The target is an HPr-rel-A system PqqD family protein from Methylomonas, or possibly one domain of it.

Target sequence: MQLNYWPIFINNFIVVKWNIYQSFPIQLAFFDDQIVVFHHGSGETHLLDKNASLILSTIMESEVPICEPALLGMAIEAGLGSVDSQTLAGVLGALQNLQIIEKI

Starting nanobody, numbered sequentially along the chain: QVQLVESGGGLVQPGGSLRLSCAASGFTIRNYRMGWYRQAPGKQRELVARFNHFGVTIYADSVKGRFTISGDNAKNTVYLQMNSLKPEDTAVYYCNAYDLRYINGGGDDDYWGQGTQVTVSS

Predicted starting complex, target first:
């Protein structure tokens, strides 16, 4: 019998937090309100839209992994427009799939 | 070649205000994370405030509501407005610039100023 600890213990004791992906270098170029990311692991180049750029920039400024409510608050203060939690989750999922950020 | 020069420190009574300036040369602050750190005698250097190109700002909890960081890209200068100063704000204040163009790649340079003393005392 295999015990399934992952979902229960994560939900009960650990808040999901986000950080820059640690395993590969990335290069950034800044254009107006957007970031171009070159990922040395995949060899791919990505132009992030305004919201994704600001969200990534906010994660980069945190000295510690950051939870979504704090991230949303900081990004709104920095100029993120009207963005709900579902849109934020979508942006985070996309950045995670590109291996630019990771859950802690 | 690359230089950060702090100014505006001094002796001030508790409750007073100071405005620090950090003039940068040899690079454009627009592409850097600019910040202020401080170090009191016998303590580790700690972040006071920083901001980046997108306007994302971070303040130490001990200075929130009292200190304001800002930048002037035309003058290539970063400021720290310090209000309601307390004796525990006494420290050498350092300007810092961090190049954000490379993450996890090594070779990125931090630039530091020489520091400016702030003393809050009766």
């Amino acid at each position: 019998m295999q015990l399934n600890y992952w979902p229960i213990f994560i939900n009960n004791f650990i808040v999901v937090k986000w950080n820059i992906y640690q395993s590969f270098p990335i290069q950034l170029a800044f254009f107006d309100d957007q970031i171009v990311v070159f990922h040395h692991g995949s060899g791919e180049t990505h132009l992030l839209d305004k919201n994704a750029s600001l969200i990534l920039s906010t994660i980069m400024e945190s000295e510690v992994p950051i939870c979504e409510p704090a991230l949303l608050g900081m990004a709104i203060e920095a100029g993120l427009g009207s963005v709900d939690s579902q849109t934020l989750a979508g942006v985070l999922g996309a950045l995670q799939n590109l291996q630019i950020i990771e859950k802690i | 070649q690359v230089q950060l020069v702090e100014s505006g420190g001094g002796l001030v009574q508790p409750g007073g205000s100071l405005r620090l300036s950090c003039a940068a040369s040899g690079f454009t602050i627009r592409n850097y994370r600019m910040g202020w750190y401080r170090q009191a005698p016998g303590k580790q250097r700690e972040l006071v405030a920083r901001f980046n190109h997108f306007g994302v700002t971070i303040y130490a909890d001990s200075v929130k509501g009292r200190f304001t960081i800002s930048g002037d890209n035309a003058k290539n200068t970063v400021y720290l407005q310090m209000n309601s100063l307390k004796p525990e704000d006494t420290a050498v204040y350092y300007c810092n610039a961090y190049d954000l163009r490379y993450i996890n790649g090594g070779g990125d340079d931090d630039y530091w100023g020489q520091g400016t003393q702030v003393t809050v005392s009766s």

The structures and effects on binding described here come from a structure prediction model, so they are plausible estimates and have not been measured.

## Step 1: H53S

The substitution H53S, in the binder's CDR2, scores level with the starting design, which remains the running best. His53 forms a hydrogen bond to the backbone of target Asp32, whereas the shorter serine only grazes target Phe30. That bond therefore seems to add little to predicted binding.

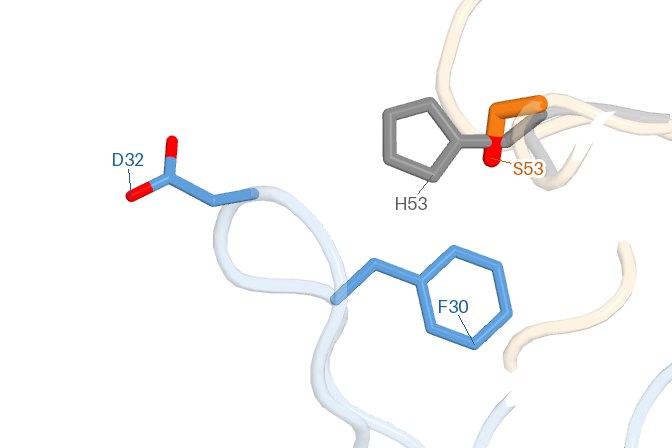
H53S near target Phe30 and Asp32, with the old side chain in gray, the new one in orange and target residues in blue. Each close-up shows one of several predicted models, with close polar atoms joined by dashes; the discussion ignores those that don't recur across predictions.

## Step 2: F54R

At the next CDR2 position, F54R scores far below the running best. Phe54 lies against target Phe30, Asp33, Ile35, Ser53, Leu54 and Ser57, where a strand and a loop meet a helix. With arginine, the binder can no longer be placed reliably on the target. A likely reason is that this partly hydrophobic site suits a flat, nonpolar ring and offers little compensation for stripping water from a charged group.

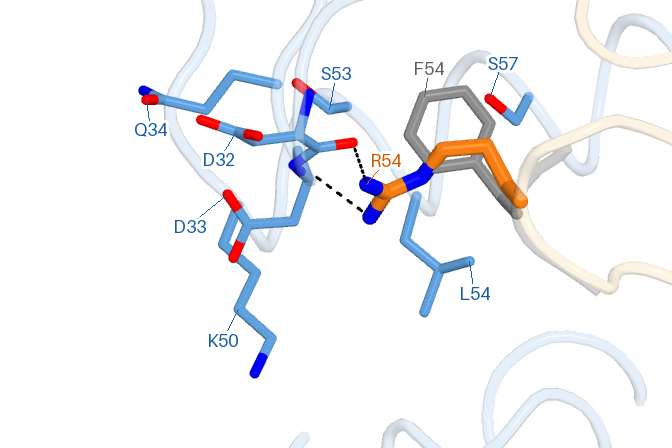
F54R with target Asp32, Asp33, Gln34, Lys50, Ser53, Leu54 and Ser57.

## Step 3: G55N

G55N, also in CDR2, scores above the running best and is carried forward. Glycine and asparagine both make only marginal contact with target Ala78, so the contacts do not explain the gain. An effect on the shape or flexibility of the loop that carries Phe54 is one possibility.

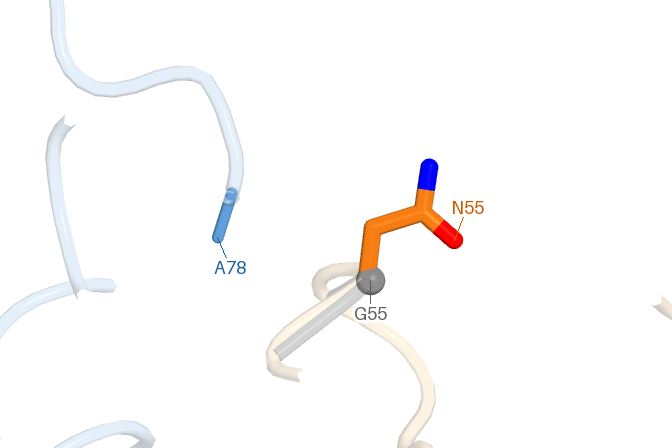
G55N beside target Ala78.

## Step 4: R30I

With R30I in CDR1, the design scores above the running best, and Ile30 is retained alongside Asn55. Arg30 gives up a salt bridge to target Asp32, and isoleucine merely brushes target Phe30.

Elsewhere, binder Ile103 gains packing against target Ile20 and Met60. Binder Asn52 moves its hydrogen bond from the side chain of target Ser57 to its backbone, and binder Val56 loses contact with that serine. A nonpolar residue near Phe30 may let the binder settle in a way that outweighs the salt bridge.

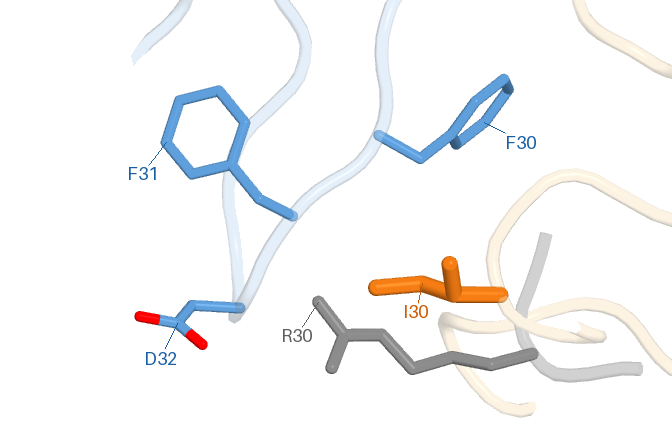
R30I with target Phe30, Phe31 and Asp32.

## Step 5: N31D

The neighbouring substitution N31D scores about the same as the running best and is not kept. Either side chain only skims target Phe30, so the added negative charge has no evident partner. Binder Ile103 loses its packing against target Ile20 and Leu28 at no apparent cost.

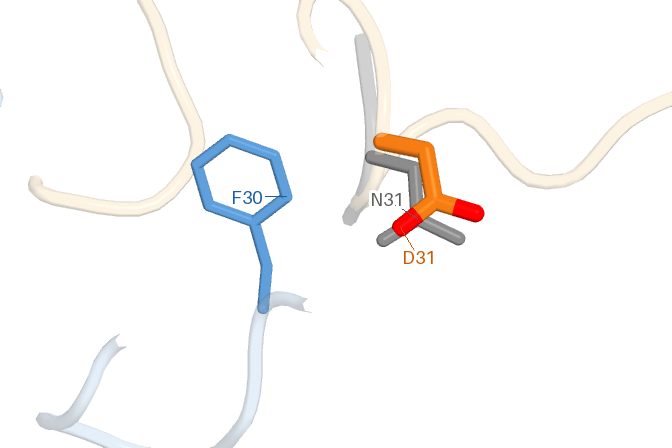
N31D beside target Phe30.

## Step 6: F54L

F54L, in CDR2, scores below the running best. Leucine still meets target Asp33, Ile35, Ser53, Leu54 and Ser57, but lacks the ring's contacts with Phe30 and Gln34. Binder His53 and Val56 pick up packing against target Phe30 and Ser57, respectively, without making up the difference. Hydrophobicity alone appears insufficient here, and the breadth of the aromatic ring probably matters too.

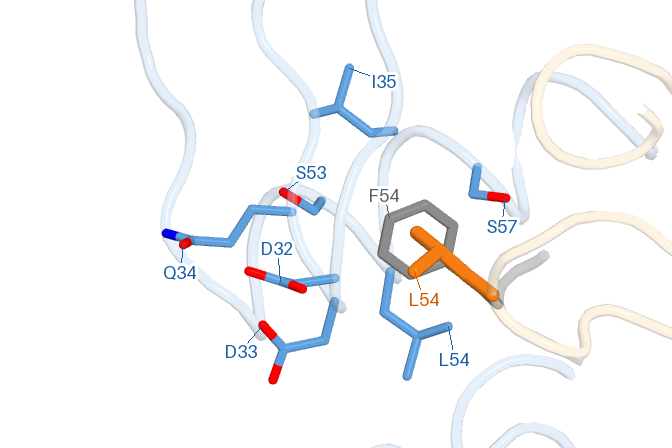
F54L with target Asp32, Asp33, Gln34, Ile35, Ser53, Leu54 and Ser57.

## Step 7: F54S

The variant carrying F54S scores below the running best. Serine forms a hydrogen bond to target Ser57 but keeps none of the phenylalanine's packing across the strand and helix. Its small side chain presumably leaves the site underfilled, and a bond that water could equally supply is a poor return for the lost surface.

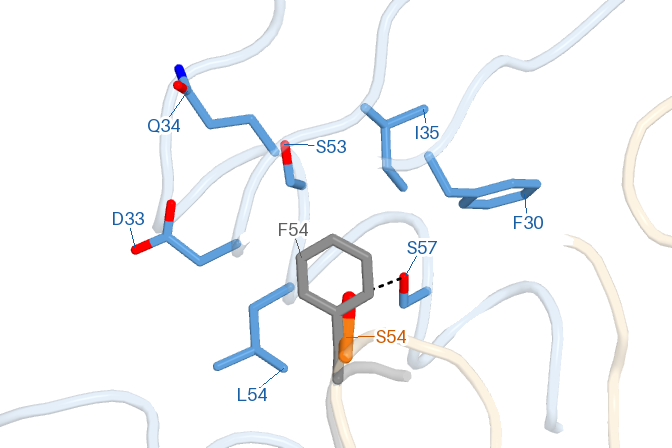
F54S with target Phe30, Asp33, Gln34, Ile35, Ser53, Leu54 and Ser57.

## Step 8: F54N

F54N places an amide at the same position and scores below the running best. Asparagine both packs against and hydrogen-bonds to target Ser57, but leaves the rest of the ring's footprint uncovered. Binder His53 gains packing against target Phe30 and Asp32, yet these local contacts apparently cannot replace a side chain that spans the site.

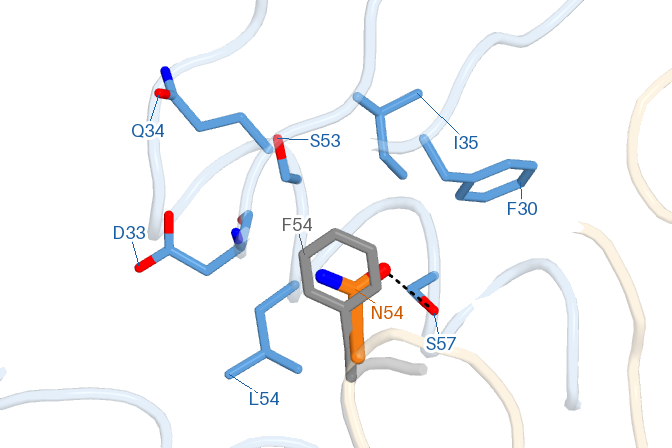
F54N with target Phe30, Asp33, Gln34, Ile35, Ser53, Leu54 and Ser57.

## Step 9: N55G

Restoring the original CDR2 glycine through N55G gives a design that scores below the running best, so Asn55 stays. Contact with target Ala78 is faint in both forms. Binder Ile103 loses packing against target Ile20, while binder Arg50 gains some against target Glu63. The preference for asparagine thus holds with Ile30 present, although its direct contacts still offer no explanation.

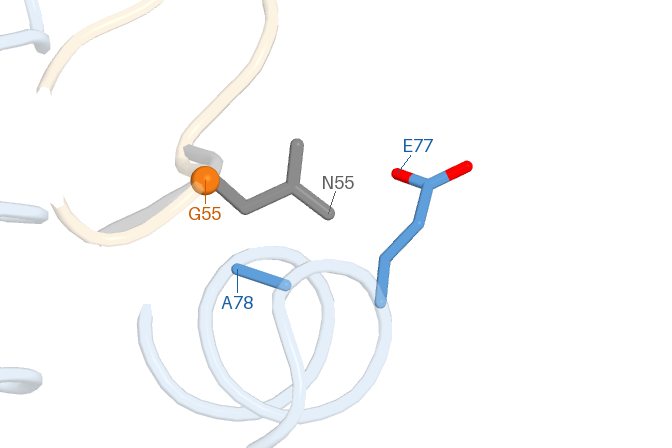
N55G beside target Glu77 and Ala78.

## Step 10: I103V + G105S

The CDR3 pair I103V + G105S scores above the running best, and both substitutions are carried forward. Valine preserves the main-chain hydrogen bond to target Ile26 and the packing against Ile26 and Leu28, but does not reach target Ile20 or Met60 as isoleucine does. Ser105, like glycine, scarcely meets target Pro25.

Valine's branched side chain suits an extended backbone lying along a target strand, and serine may make the loop less flexible. Neither substitution is tested alone, however, and the reduced packing does not itself account for the gain.

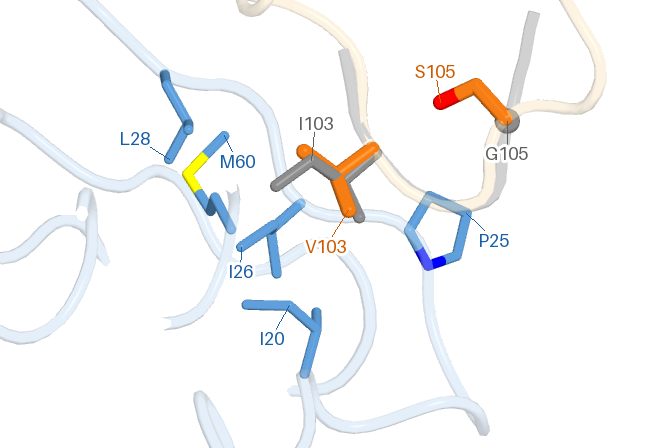
I103V + G105S with target Ile20, Pro25, Ile26, Leu28 and Met60.

## Step 11: I30R + D110N

Made together, I30R + D110N score below the running best. In CDR1, Ile30 by now rests against target Phe30, whereas the restored arginine finds no lasting partner, not even its former one, target Asp32. Position 110, in CDR3, has no stable contact with the target in either form. The lost nonpolar contact is a plausible cause, but this step cannot separate the two substitutions.

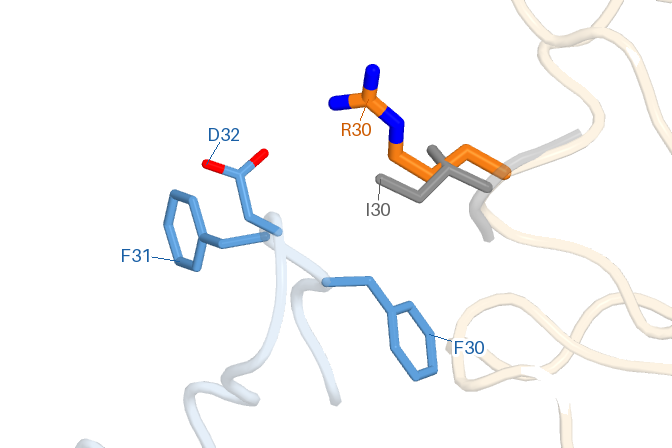
I30R with target Phe30, Phe31 and Asp32.

## Step 12: N31D + D109N

N31D + D109N, which adds a negative charge to CDR1 and removes one from CDR3, scores below the running best. Position 31 stays at the fringe of target Phe30, and neither Asp109 nor Asn109 engages the target consistently, so direct contacts leave the decline unexplained. The neutral result of N31D in step 5 casts some suspicion on D109N, but it comes from a different running best.

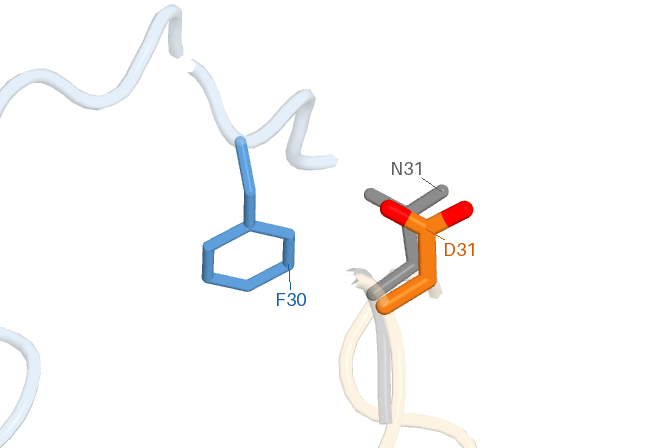
N31D beside target Phe30.

## Step 13: N55I + Y102L

With N55I + Y102L, the design scores far below the running best. Before the change, Asn55 in CDR2 lightly touches target Ala78, and Tyr102 in CDR3 lies against target Gln27. Afterwards the binder's position is too uncertain for contacts to be assigned. Isoleucine may fit a tight turn poorly, and leucine removes an aromatic surface, but the share of each cannot be read from this step.

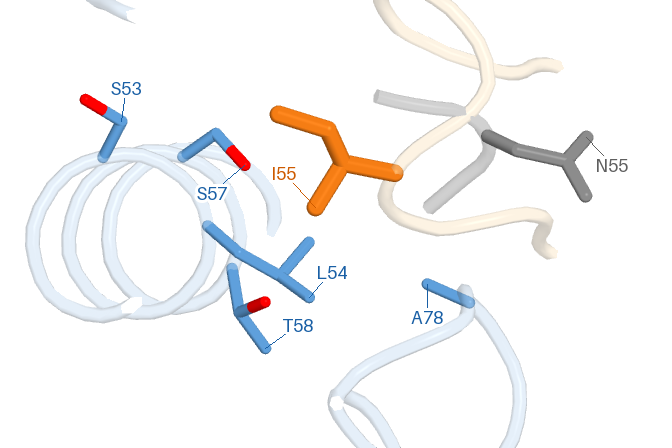
N55I, with the variant laid onto the earlier design's pose, near target Ser53, Leu54, Ser57, Thr58 and Ala78.

## Step 14: I30R

On its own, I30R scores below the running best. Isoleucine's packing against target Phe30 gives way to glancing contacts with Phe30, Phe31 and Asp32, without a salt bridge. The changes of step 4 around target Ser57 also reverse: binder Asn52 returns to its side chain, and binder Val56 touches it again. Arginine is thus enough to cause a decline without D110N, which suggests that a compact nonpolar residue is the better neighbour for this aromatic patch.

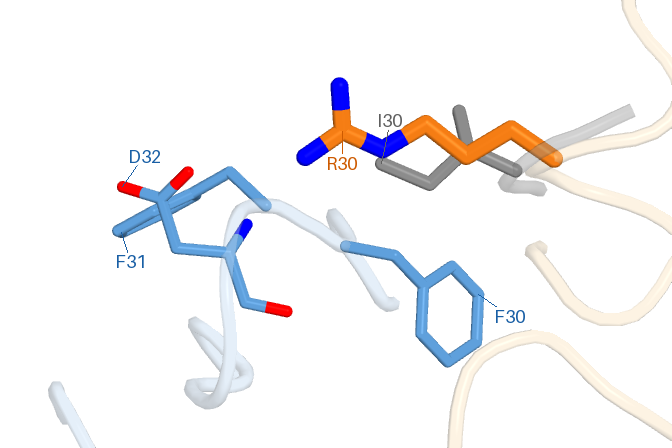
I30R with target Phe30, Phe31 and Asp32.

## Step 15: N104V

N104V, in CDR3, scores far below the running best. Asn104 hydrogen-bonds to the backbone of Tyr21 and Phe24 in a target loop. Valine packs against target Gln22 and Pro25 instead, but its side chain cannot form hydrogen bonds. The amide probably anchors this part of CDR3 by satisfying exposed backbone groups, a role that nonpolar contact does not fill.

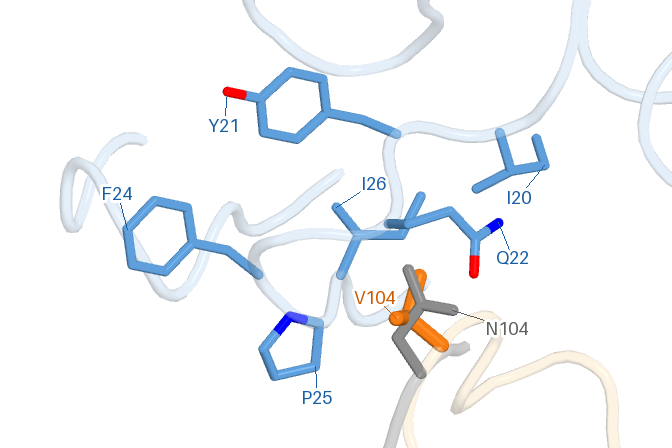
N104V with target Ile20, Tyr21, Gln22, Phe24, Pro25 and Ile26.

## Step 16: R50H

At the base of CDR2, R50H scores below the running best. Arg50 forms salt bridges with target Glu61 and Glu63 and a hydrogen bond to the Glu61 backbone. Histidine, which is shorter and mostly uncharged at neutral pH, offers only a hydrogen bond to Glu61. This acidic patch seems to call for both reach and positive charge.

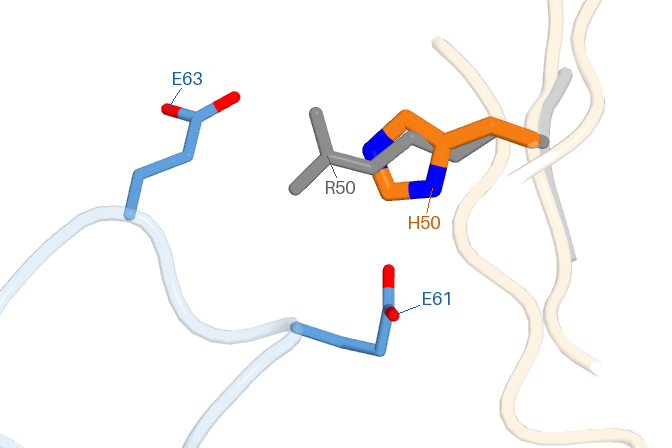
R50H with target Glu61 and Glu63.

## Step 17: Y102L

The single CDR3 substitution Y102L scores far below the running best. Leucine still packs against target Gln27, but binder Asn104 loses its hydrogen bond to the backbone of target Phe24. These modest changes only partly explain so large a drop; the tyrosine ring may cover Gln27 better and help hold the loop in shape. Y102L could also suffice to explain step 13, leaving the effect of N55I unknown.

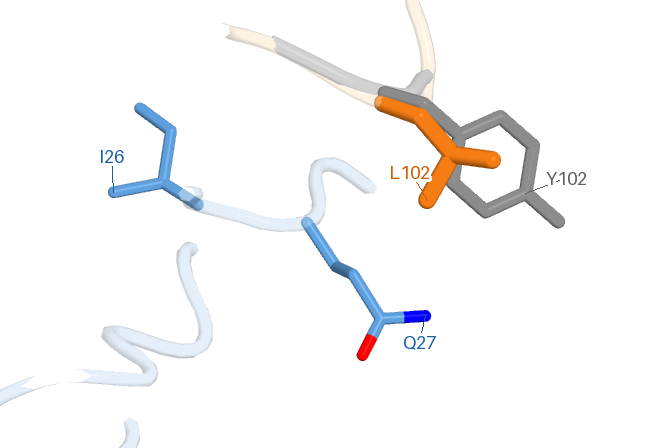
Y102L with target Ile26 and Gln27.

## Step 18: F54Q

Back in CDR2, F54Q scores below the running best. Glutamine hydrogen-bonds to the backbone of target Asp33 and packs against Asp33, Ser53 and Ser57. It loses target Gln34 and the hydrophobic residues Phe30, Ile35 and Leu54. As with serine and asparagine, a new polar bond appears to be worth less than the ring's broad packing.

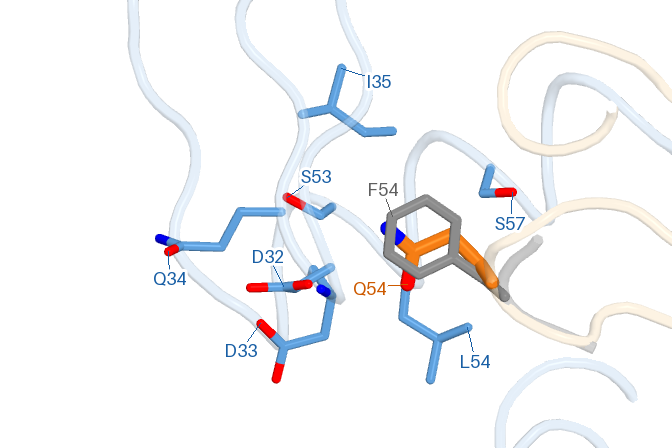
F54Q with target Asp32, Asp33, Gln34, Ile35, Ser53, Leu54 and Ser57.

## Step 19: R50G

R50G removes a CDR2 side chain altogether and scores far below the running best. Glycine cannot form arginine's salt bridges to target Glu61 and Glu63, and no dependable arrangement of the complex emerges. The drop is larger than with histidine, perhaps because histidine keeps a polar link to Glu61, while glycine may also loosen the binder's own strand.

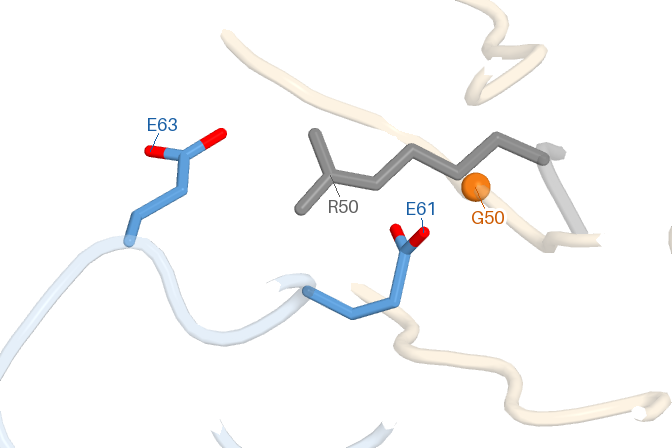
R50G with target Glu61 and Glu63.

## The resulting design

The best design overall is that of step 10, which carries R30I + G55N + I103V + G105S. It scores far above the starting design, and its interface is predicted with moderate confidence.

Final sequence: QVQLVESGGGLVQPGGSLRLSCAASGFTIINYRMGWYRQAPGKQRELVARFNHFNVTIYADSVKGRFTISGDNAKNTVYLQMNSLKPEDTAVYYCNAYDLRYVNSGGDDDYWGQGTQVTVSS

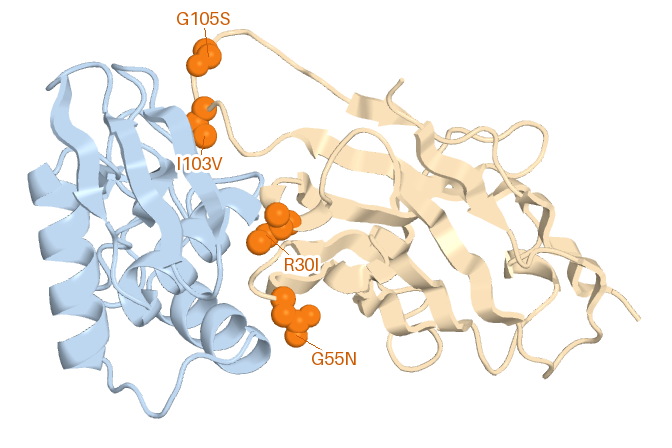
The whole final complex, with the target in pale blue, the binder in pale orange and the side chains that differ from the start as orange spheres.

In CDR2, the predictions favor a broad aromatic side chain at position 54, spanning the target surface from Phe30 and Ile35 to Leu54 and Ser57. They also favor a long, positive residue at position 50, facing target Glu61 and Glu63. Binder Arg33 and Asn52 engage Glu61 as well, although neither is varied here. Asparagine is preferred to glycine at position 55 for reasons that remain unclear, and in CDR1 nonpolar Ile30 is preferred to arginine beside target Phe30.

In CDR3, the favored design pairs its backbone with target Ile26 and Leu28, lays Tyr102 against target Gln27 and uses the Asn104 amide to hold the backbone of target Tyr21 and Phe24. Val103 and Ser105 are supported only as a pair. The changes to avoid, for predicted binding, are a smaller, polar or charged residue in place of Phe54, loss of the reach and charge of Arg50, and aliphatic replacements such as leucine for Tyr102 or valine for Asn104.